Side-chain changes in a nanobody against a bacterial nucleotidyltransferase domain

A leucine on a beta strand of the target offers a binder both a nonpolar side chain to lean on and a backbone to pair with. It lies amid lysine-rich helices in a bacterial polymerase beta nucleotidyltransferase domain-containing protein, and the binder is a nanobody (VHH). All structures and binding outcomes here are computed predictions, not measurements.

The target sequence is: MKLNQKTVKKIIKYFSKKPEVAAVYLYGSYARGEARADSDIDLAVLVTDTRKYKGFSIPQVIFSADLEKITGKKVEVQDLTACSVEFAHRVLSEGKLLTSNNEKERVNFQTSIVRKYFDLKPILDEYNYYLAKIIKRGELHVRYPTH

The starting nanobody is: QVQLQESGGGLVQPGGSLRLSCAASGFTVSEAWMYWVRQAPEKGLEWVSTITAGEGFTYYKDSVKGRFTVSRDNAKNTLYLQMNSLKPEDAAQYYCAKGFNTLYPDIPLEDFLDYRGQGTQVTVSS

The two are predicted to dock like this:
């Protein structure tokens, strides 16, 4: 099932008042149309100005709590600037843009992540290839020590 | 009050061109996300193009990409849609609109458009 229209409008309206958040993406099961009625709402946000959040104030935690009250559903919020390049790239490629408060910053971030991802991908592909070979050999030849 | 008035529609042959205009008042066009949407008879609203606030990034429905160009004239507070290589499937009532800052495809446009004009008719005859 997809996220209902009223809930999406509430999320967009909430973030429209948060200029420190440049963009909001829906990802996970709701973005794929595979969610169940008890599925969490998975959001990824691009927080570009943290000056309002002092001490132990973590913006994604505040957003999760506020949005759970507003939507009546569990809402998980991730900060794209604090996530791995692989995760950020997956959100940007597979997620749905719900709203953008600063399109210039969003496009700059997207370009940066895509560039970093393509720089990193050959290294990750080679690592995963050899890891898979080691696991396969270990499953068949577990008795042999390695250096 | 926000007002939008479209113009420039008409009858063209396939392969022809039209330029639609949208005069805006009550707000600054360059400070809003502006949309071109269209509606064929007995169909829902279909997104065509977006130009964003500020820098004016442009986005297009795949079927019009390369043929349509959205632009604005900030001095005239006016939005434009240049339509080239028109096809029969482009025939529709075209609206300019002001709405939420979104490209989310899975929600009816009526729910995200704050204001739209009365529209201008584009007819493509075979």
């Amino acid at each position: 099932m997809k996220l209902n229209q009223k809930t999406v409008k509430k999320i967009i309206k909430y973030f429209s008042k948060k200029p420190e958040v440049a963009a909001v993406y829906l990802y996970g099961s709701y973005a794929r149309g595979e969610a169940r009625a008890d599925s969490d709402i998975d959001l990824a946000v691009l927080v570009t100005d943290t000056r309002k959040y002092k001490g132990f104030s973590i913006p994604q935690v505040i957003f999760s709590a506020d949005l759970e009250k507003i939507t009546g559903k569990k809402v998980e919020v991730q900060d794209l600037t604090a996530c791995s390049v692989e995760f950020a790239h997956r959100v940007l490629s597979e997620g749905k843009l719900l709203t953008s408060n600063n399109e210039k910053e969003r496009v700059n971030f997207q370009t940066s992540i895509v560039r970093k991802y393509f720089d990193l991908k050959p290294i990750l592909d080679e690592y995963n290839y050899y890891l898979a070979k080691i696991i396969k050999r270990g499953e068949l030849h577990v008795r042999y020590p390695t250096h | 009050q926000v007002q939008l008035q479209e113009s420039g529609g008409g009858l063209v042959q396939p392969g022809g061109s039209l330029r639609l205009s949208c005069a805006a008042s009550g707000f600054t066009v360059s400070e809003a996300w502006m949309y071109w949407v269209r509606q064929a008879p007995e169909k829902g609203l279909e997104w065509v193009s977006t130009i964003t606030a500020g820098e004016g990034f442009t986005y297009y429905k795949d079927s019009v990409k390369g043929r349509f160009t959205v632009s604005r004239d900030n001095a005239k507070n006016t939005l434009y849609l240049q339509m080239n290589s028109l096809k029969p499937e482009d025939a529709a009532q075209y609206y300019c609109a002001k709405g939420f800052n979104t490209l989310y495809p899975d929600i009816p446009l009526e729910d995200f458009l704050d204001y739209r004009g009365q529209g201008t008719q584009v007819t493509v005859s075979s």

Numbering runs sequentially along each chain, without an antibody scheme. In the starting model, the binder's CDR3 follows the target strand from Lys96 to Ser100, which includes that leucine, Leu97, and reaches the helix bearing Val8, Lys9 and Ile12. CDR1 and CDR2 gather around target Glu103. Each mutant is made from the best design so far, called the baseline, and compared with it.

The first mutant combines N101T and T102I in CDR3, and it underperforms the baseline in silico by a wide margin. Binder Asn101 hydrogen-bonds with target Thr99 and Ser100, while Thr102 bonds to the backbone of target Leu98. Threonine has a shorter reach than asparagine and isoleucine lacks a hydroxyl, so either change could disturb this network. The mutant has no reliable modelled placement.

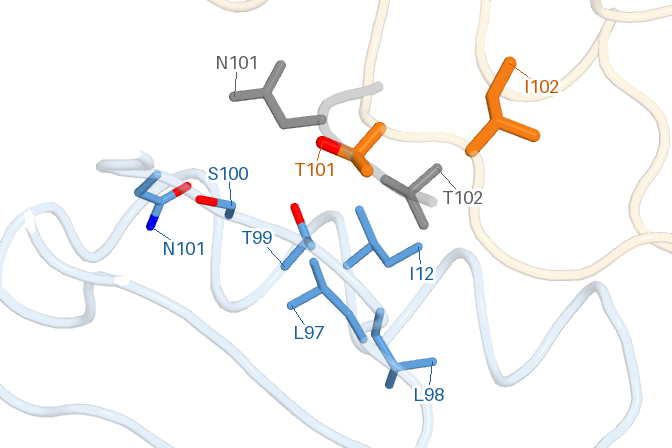
N101T and T102I are shown near target Leu97 to Ser100, with old side chains gray, new ones orange and target residues blue. Each close-up shows one of several predicted models, with close polar atoms joined by dashes; the text follows the consensus of the predictions, so the two can differ.

F57Y, in CDR2, performs about level with the baseline and is not kept. Binder Phe57 rests against target Glu103, Lys104 and Val107, and tyrosine retains the Glu103 and Val107 contacts. The ring seems to do the work, with little gained from a hydroxyl.

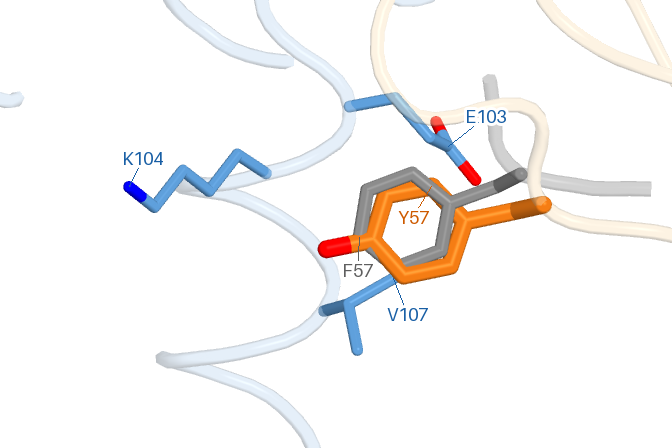
F57Y is shown beside target Glu103, Lys104 and Val107.

With T52K in CDR2 and F112V in CDR3, the design severely underperforms. Binder Thr52 lies against target Glu103, whereas Phe112 has no persistent target contact in this baseline. Lysine near glutamate looks attractive, but it may be too long for the space, and valine may support the loop less well. The model cannot place the mutant with confidence, leaving both explanations open.

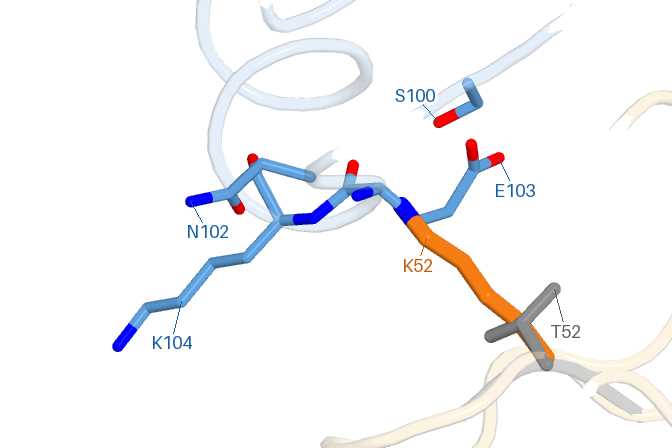
T52K is laid onto the earlier design's pose near target Ser100, Asn102, Glu103 and Lys104.

Pairing N101V with Y104V in CDR3 gives a mutant that greatly underperforms in silico. Binder Tyr104 nestles among target Val8, Leu26, Lys96 and Leu98, and its backbone pairs with that of Leu97. Valine offers neither that broad ring nor the hydrogen-bonding amide of binder Asn101, and no dependable pose emerges.

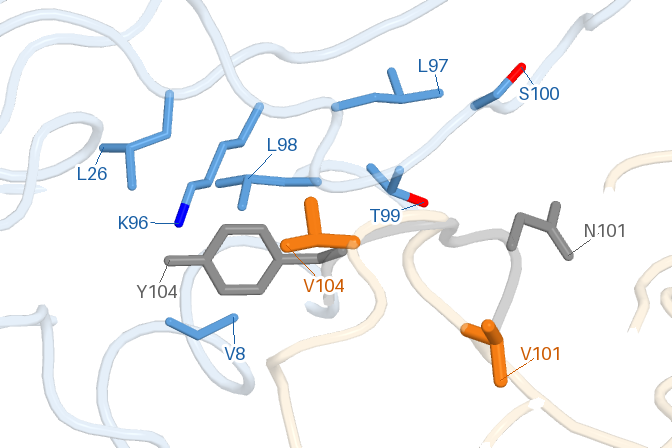
Y104V and N101V appear with target Val8, Leu26 and Lys96 to Ser100.

N101Y with Y104V also underperforms heavily, again without a trustworthy pose. A large aromatic at binder position 101 does not rescue the design, but because both mutants share Y104V, the cost of replacing asparagine cannot be separated out.

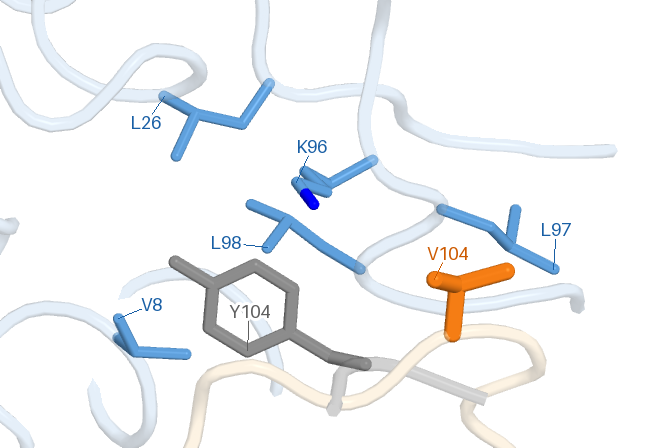
Y104V is laid onto the earlier design's pose among target Val8, Leu26 and Lys96 to Leu98.

Y104R alone underperforms the baseline by a large margin, which isolates the importance of this position. The mutant's placement is uncertain, but arginine would bring a positive charge among nonpolar target side chains and close to Lys96. That setting probably suits a neutral ring much better.

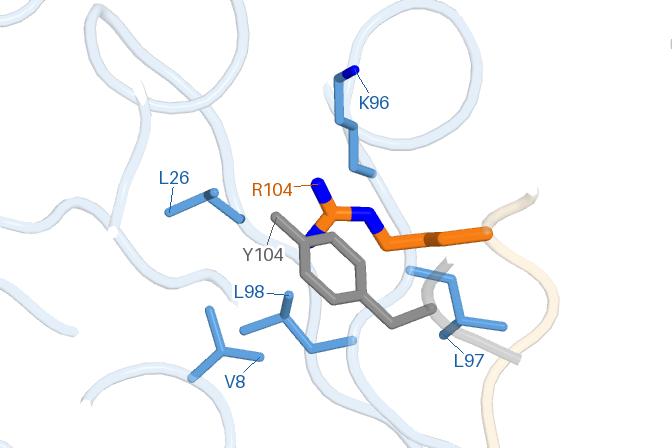
Y104R is drawn with target Val8, Leu26, Lys96, Leu97 and Leu98.

The mutant carrying F57Y and F112E underperforms in silico, and its contacts cannot be read reliably. Since F57Y alone is about neutral, suspicion falls on binder position 112. Even without steady target contact, a phenylalanine may help organize CDR3 in a way that a charged glutamate cannot.

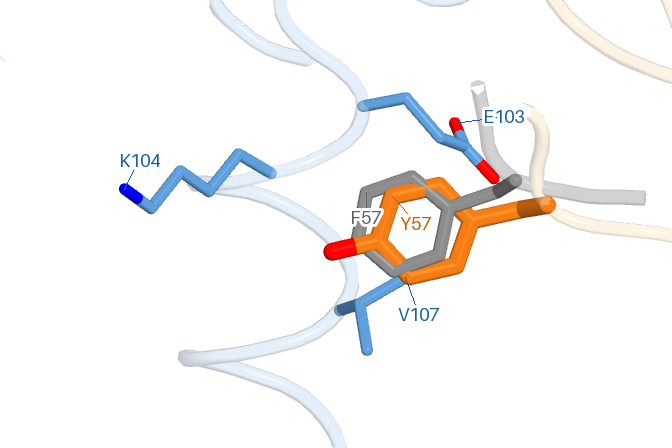
F57Y appears against target Glu103, Lys104 and Val107.

Together, the CDR3 changes F100L and L103Y underperform the baseline. Binder Phe100 covers target Lys9 and Ile12, and binder Leu103 meets target Leu97. Leucine may cover the helix less fully, or tyrosine may crowd the strand, but the model gives no firm arrangement to tell which.

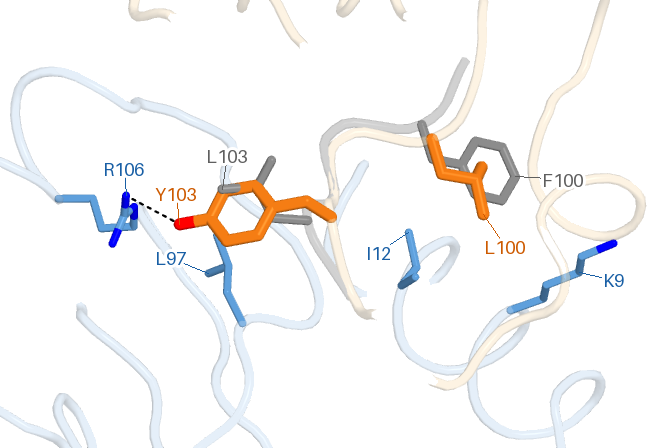
F100L and L103Y are shown with target Lys9, Ile12, Leu97 and Arg106.

D111G with F112H, further along CDR3, underperforms as well, and its binding geometry is unresolved. Binder Asp111 bonds to target Lys9 through its backbone, which glycine could also do in principle. Added flexibility, or the more polar ring at binder position 112, may unsettle the loop.

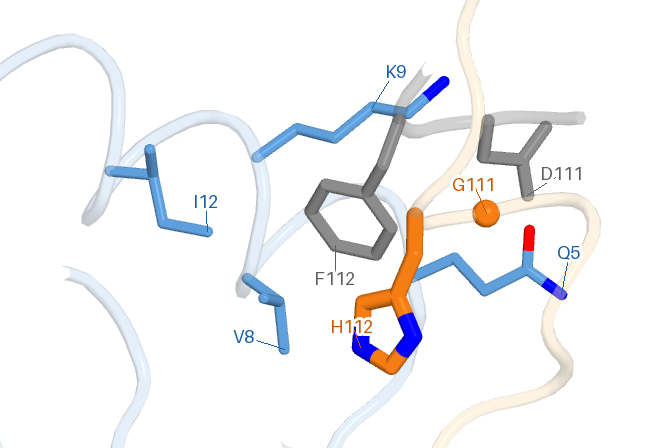
D111G and F112H are drawn beside target Gln5, Val8, Lys9 and Ile12.

Combining E55D in CDR2 with I107L in CDR3 yields a mutant that outperforms the baseline in silico. Binder Asp55 still touches target Lys104 but loses the salt bridge that glutamate makes, while Leu107 keeps isoleucine's contact with target Val8. Leucine's different branching may fit the helix better, although the contacts do not explain the gain and neither change is tested alone. Both enter the baseline.

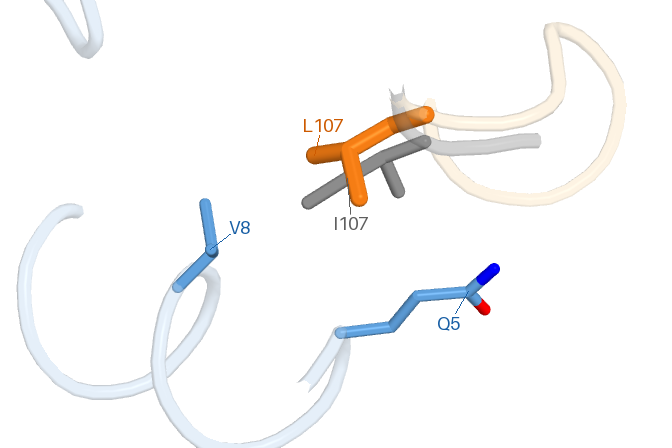
I107L is shown next to target Gln5 and Val8.

F100Y outperforms this new baseline and is carried forward. The binder's tyrosine covers target Lys9 and Ile12 just as phenylalanine does. Elsewhere, binder Phe112 gains contact with target Gln5, and binder Tyr104 loses contact with target Leu26. The benefit may therefore come from a small shift of the loop, since no hydrogen bond to the target appears for the new hydroxyl.

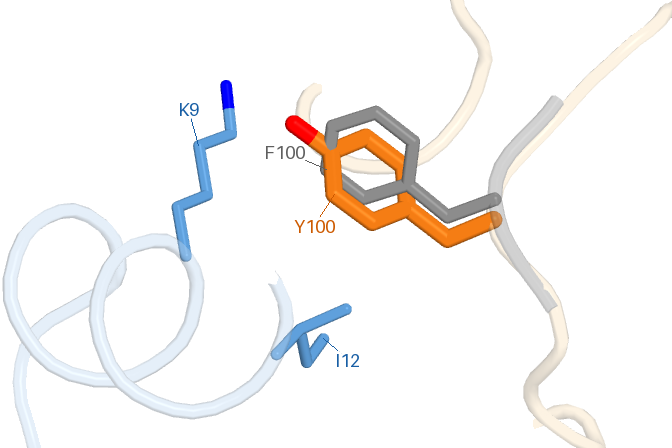
F100Y appears with target Lys9 and Ile12.

When F57Y is joined by the reversal Y100F, the mutant underperforms. Both rings keep their target partners, but binder Phe112 no longer reaches target Gln5. Given the neutral result for F57Y alone, undoing the preceding change is the likelier cause.

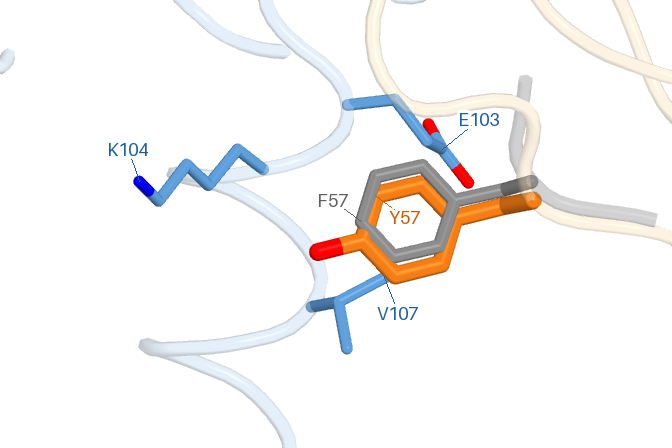
F57Y is drawn near target Glu103, Lys104 and Val107.

Y100F with T102V underperforms drastically in silico and has no convincing pose. In this baseline, binder Thr102 hydrogen-bonds to the backbone of target Leu97. Valine has nearly the same shape but a methyl in place of the hydroxyl, so losing that bond plausibly adds to the cost of the reversal.

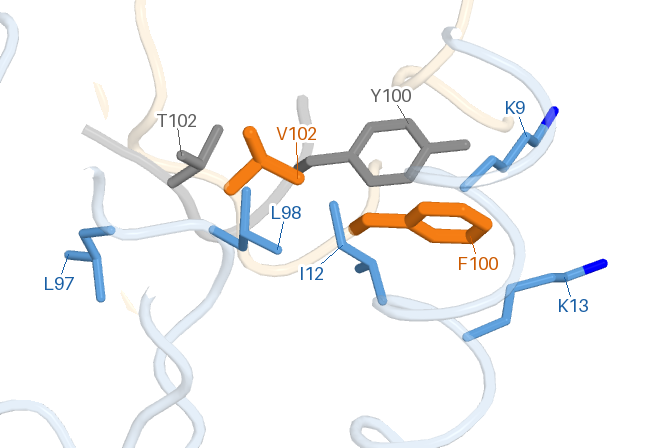
Y100F and T102V are shown with target Lys9, Ile12, Lys13, Leu97 and Leu98.

Applied to the current baseline, F57Y and F112E underperform by a wide margin. Binder Tyr57 preserves the phenylalanine's contacts. Binder Phe112, however, now lies against target Gln5, Val8, Lys9 and Ile12, and glutamate holds none of these steadily. The backbone bond from binder Asp111 to target Lys9 also disappears, suggesting that this partly nonpolar helix face accommodates a carboxylate at position 112 poorly.

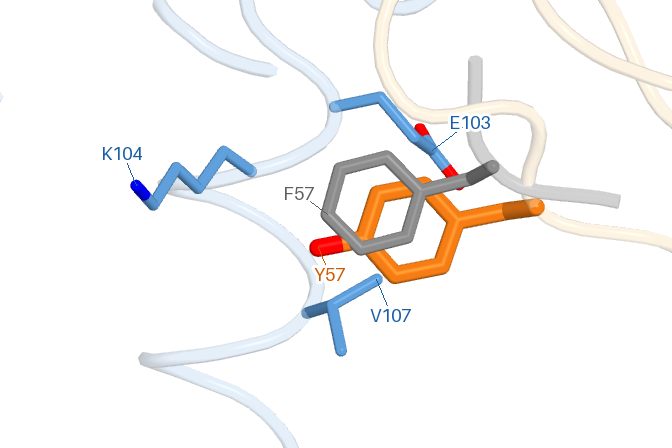
F57Y is shown alongside target Glu103, Lys104 and Val107.

Y100F with L109I, both in CDR3, greatly outperforms the baseline in silico and replaces it. Binder Phe100 reaches target Lys13 as well as Lys9 and Ile12, Tyr104 regains target Leu26, and Leu107 adds target Gln5. The bond from binder Thr102 to target Leu97 is lost, as is the contact of Phe112 with target Gln5.

Neither leucine nor isoleucine at binder position 109 touches the target consistently. Yet L109I is all that separates this mutant from the earlier E55D and I107L baseline, so it earns the credit in that background. Its beta-branched side chain may shape the loop so that its neighbors fit better.

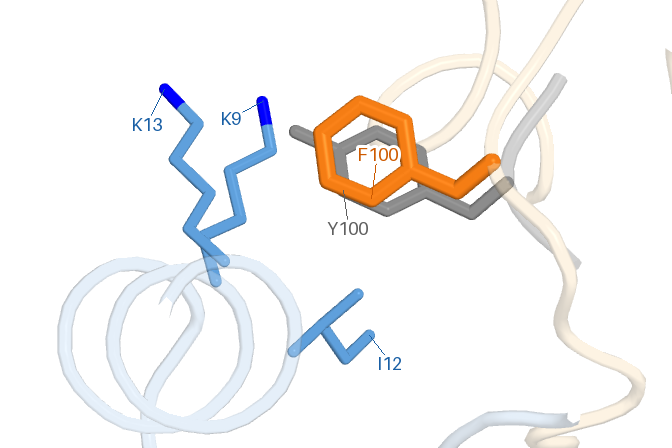
Y100F is drawn beside target Lys9, Ile12 and Lys13.

A mutant with Y104M and D106S in CDR3 underperforms severely. Binder Met104 stays against target Lys96, Leu97 and Leu98, but loses Val8, Leu26 and the backbone pairing with Leu97. Binder Asp106 forms salt bridges with target Lys2 and Lys96, whereas serine only grazes Lys96. The binder's Pro105, Leu107 and Asp111 also lose contacts, although Thr102 recovers its bond to target Leu97. Lost aromatic packing and lost charge pairing may both contribute.

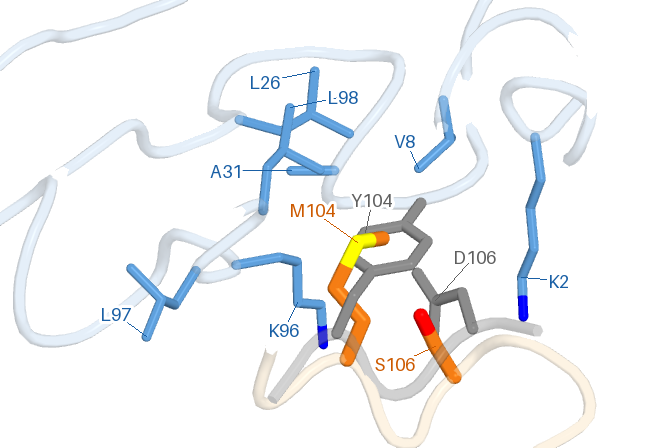
Y104M and D106S appear with target Lys2, Val8, Leu26 and Lys96 to Leu98.

The best design overall carries E55D, I107L and L109I, with position 100 back at its original phenylalanine. It far outperforms the start in silico, and its interface is predicted with confidence.

Its sequence is: QVQLQESGGGLVQPGGSLRLSCAASGFTVSEAWMYWVRQAPEKGLEWVSTITAGDGFTYYKDSVKGRFTVSRDNAKNTLYLQMNSLKPEDAAQYYCAKGFNTLYPDLPIEDFLDYRGQGTQVTVSS

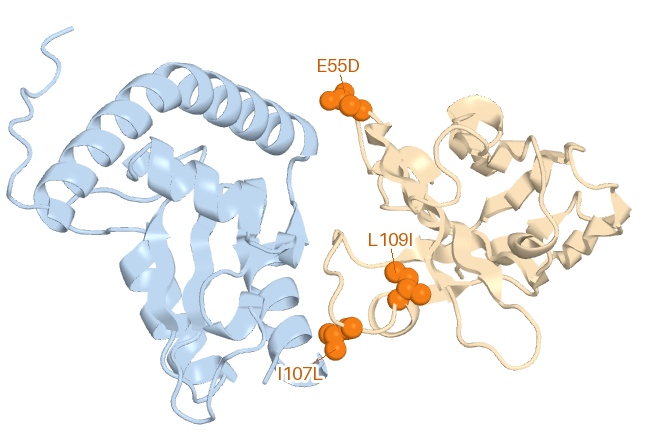
The whole final complex is shown with the target pale blue, the binder pale orange and the side chains that differ from the start as orange spheres.

Against this target, the predictions favor a CDR3 that hydrogen-bonds along the strand and covers the neighboring nonpolar surface. Binder Tyr104 has the clearest support. Asn101 and Thr102 supply polar groups for the target backbone, and Asp106 a negative charge for its lysines, though these are tested only in paired changes. On the helix bearing target Ile12, the favored binder residues are an aromatic at 100, leucine at 107 and phenylalanine at 112, with isoleucine at 109 apparently helping indirectly. In CDR2, either phenylalanine or tyrosine serves at 57, and aspartate at 55 does well alongside Leu107 without a salt bridge.

The predictions disfavor arginine at binder position 104, and they rank poorly the combinations that remove its ring, strip the strand-binding polar groups, put lysine at 52, or make position 112 small or polar.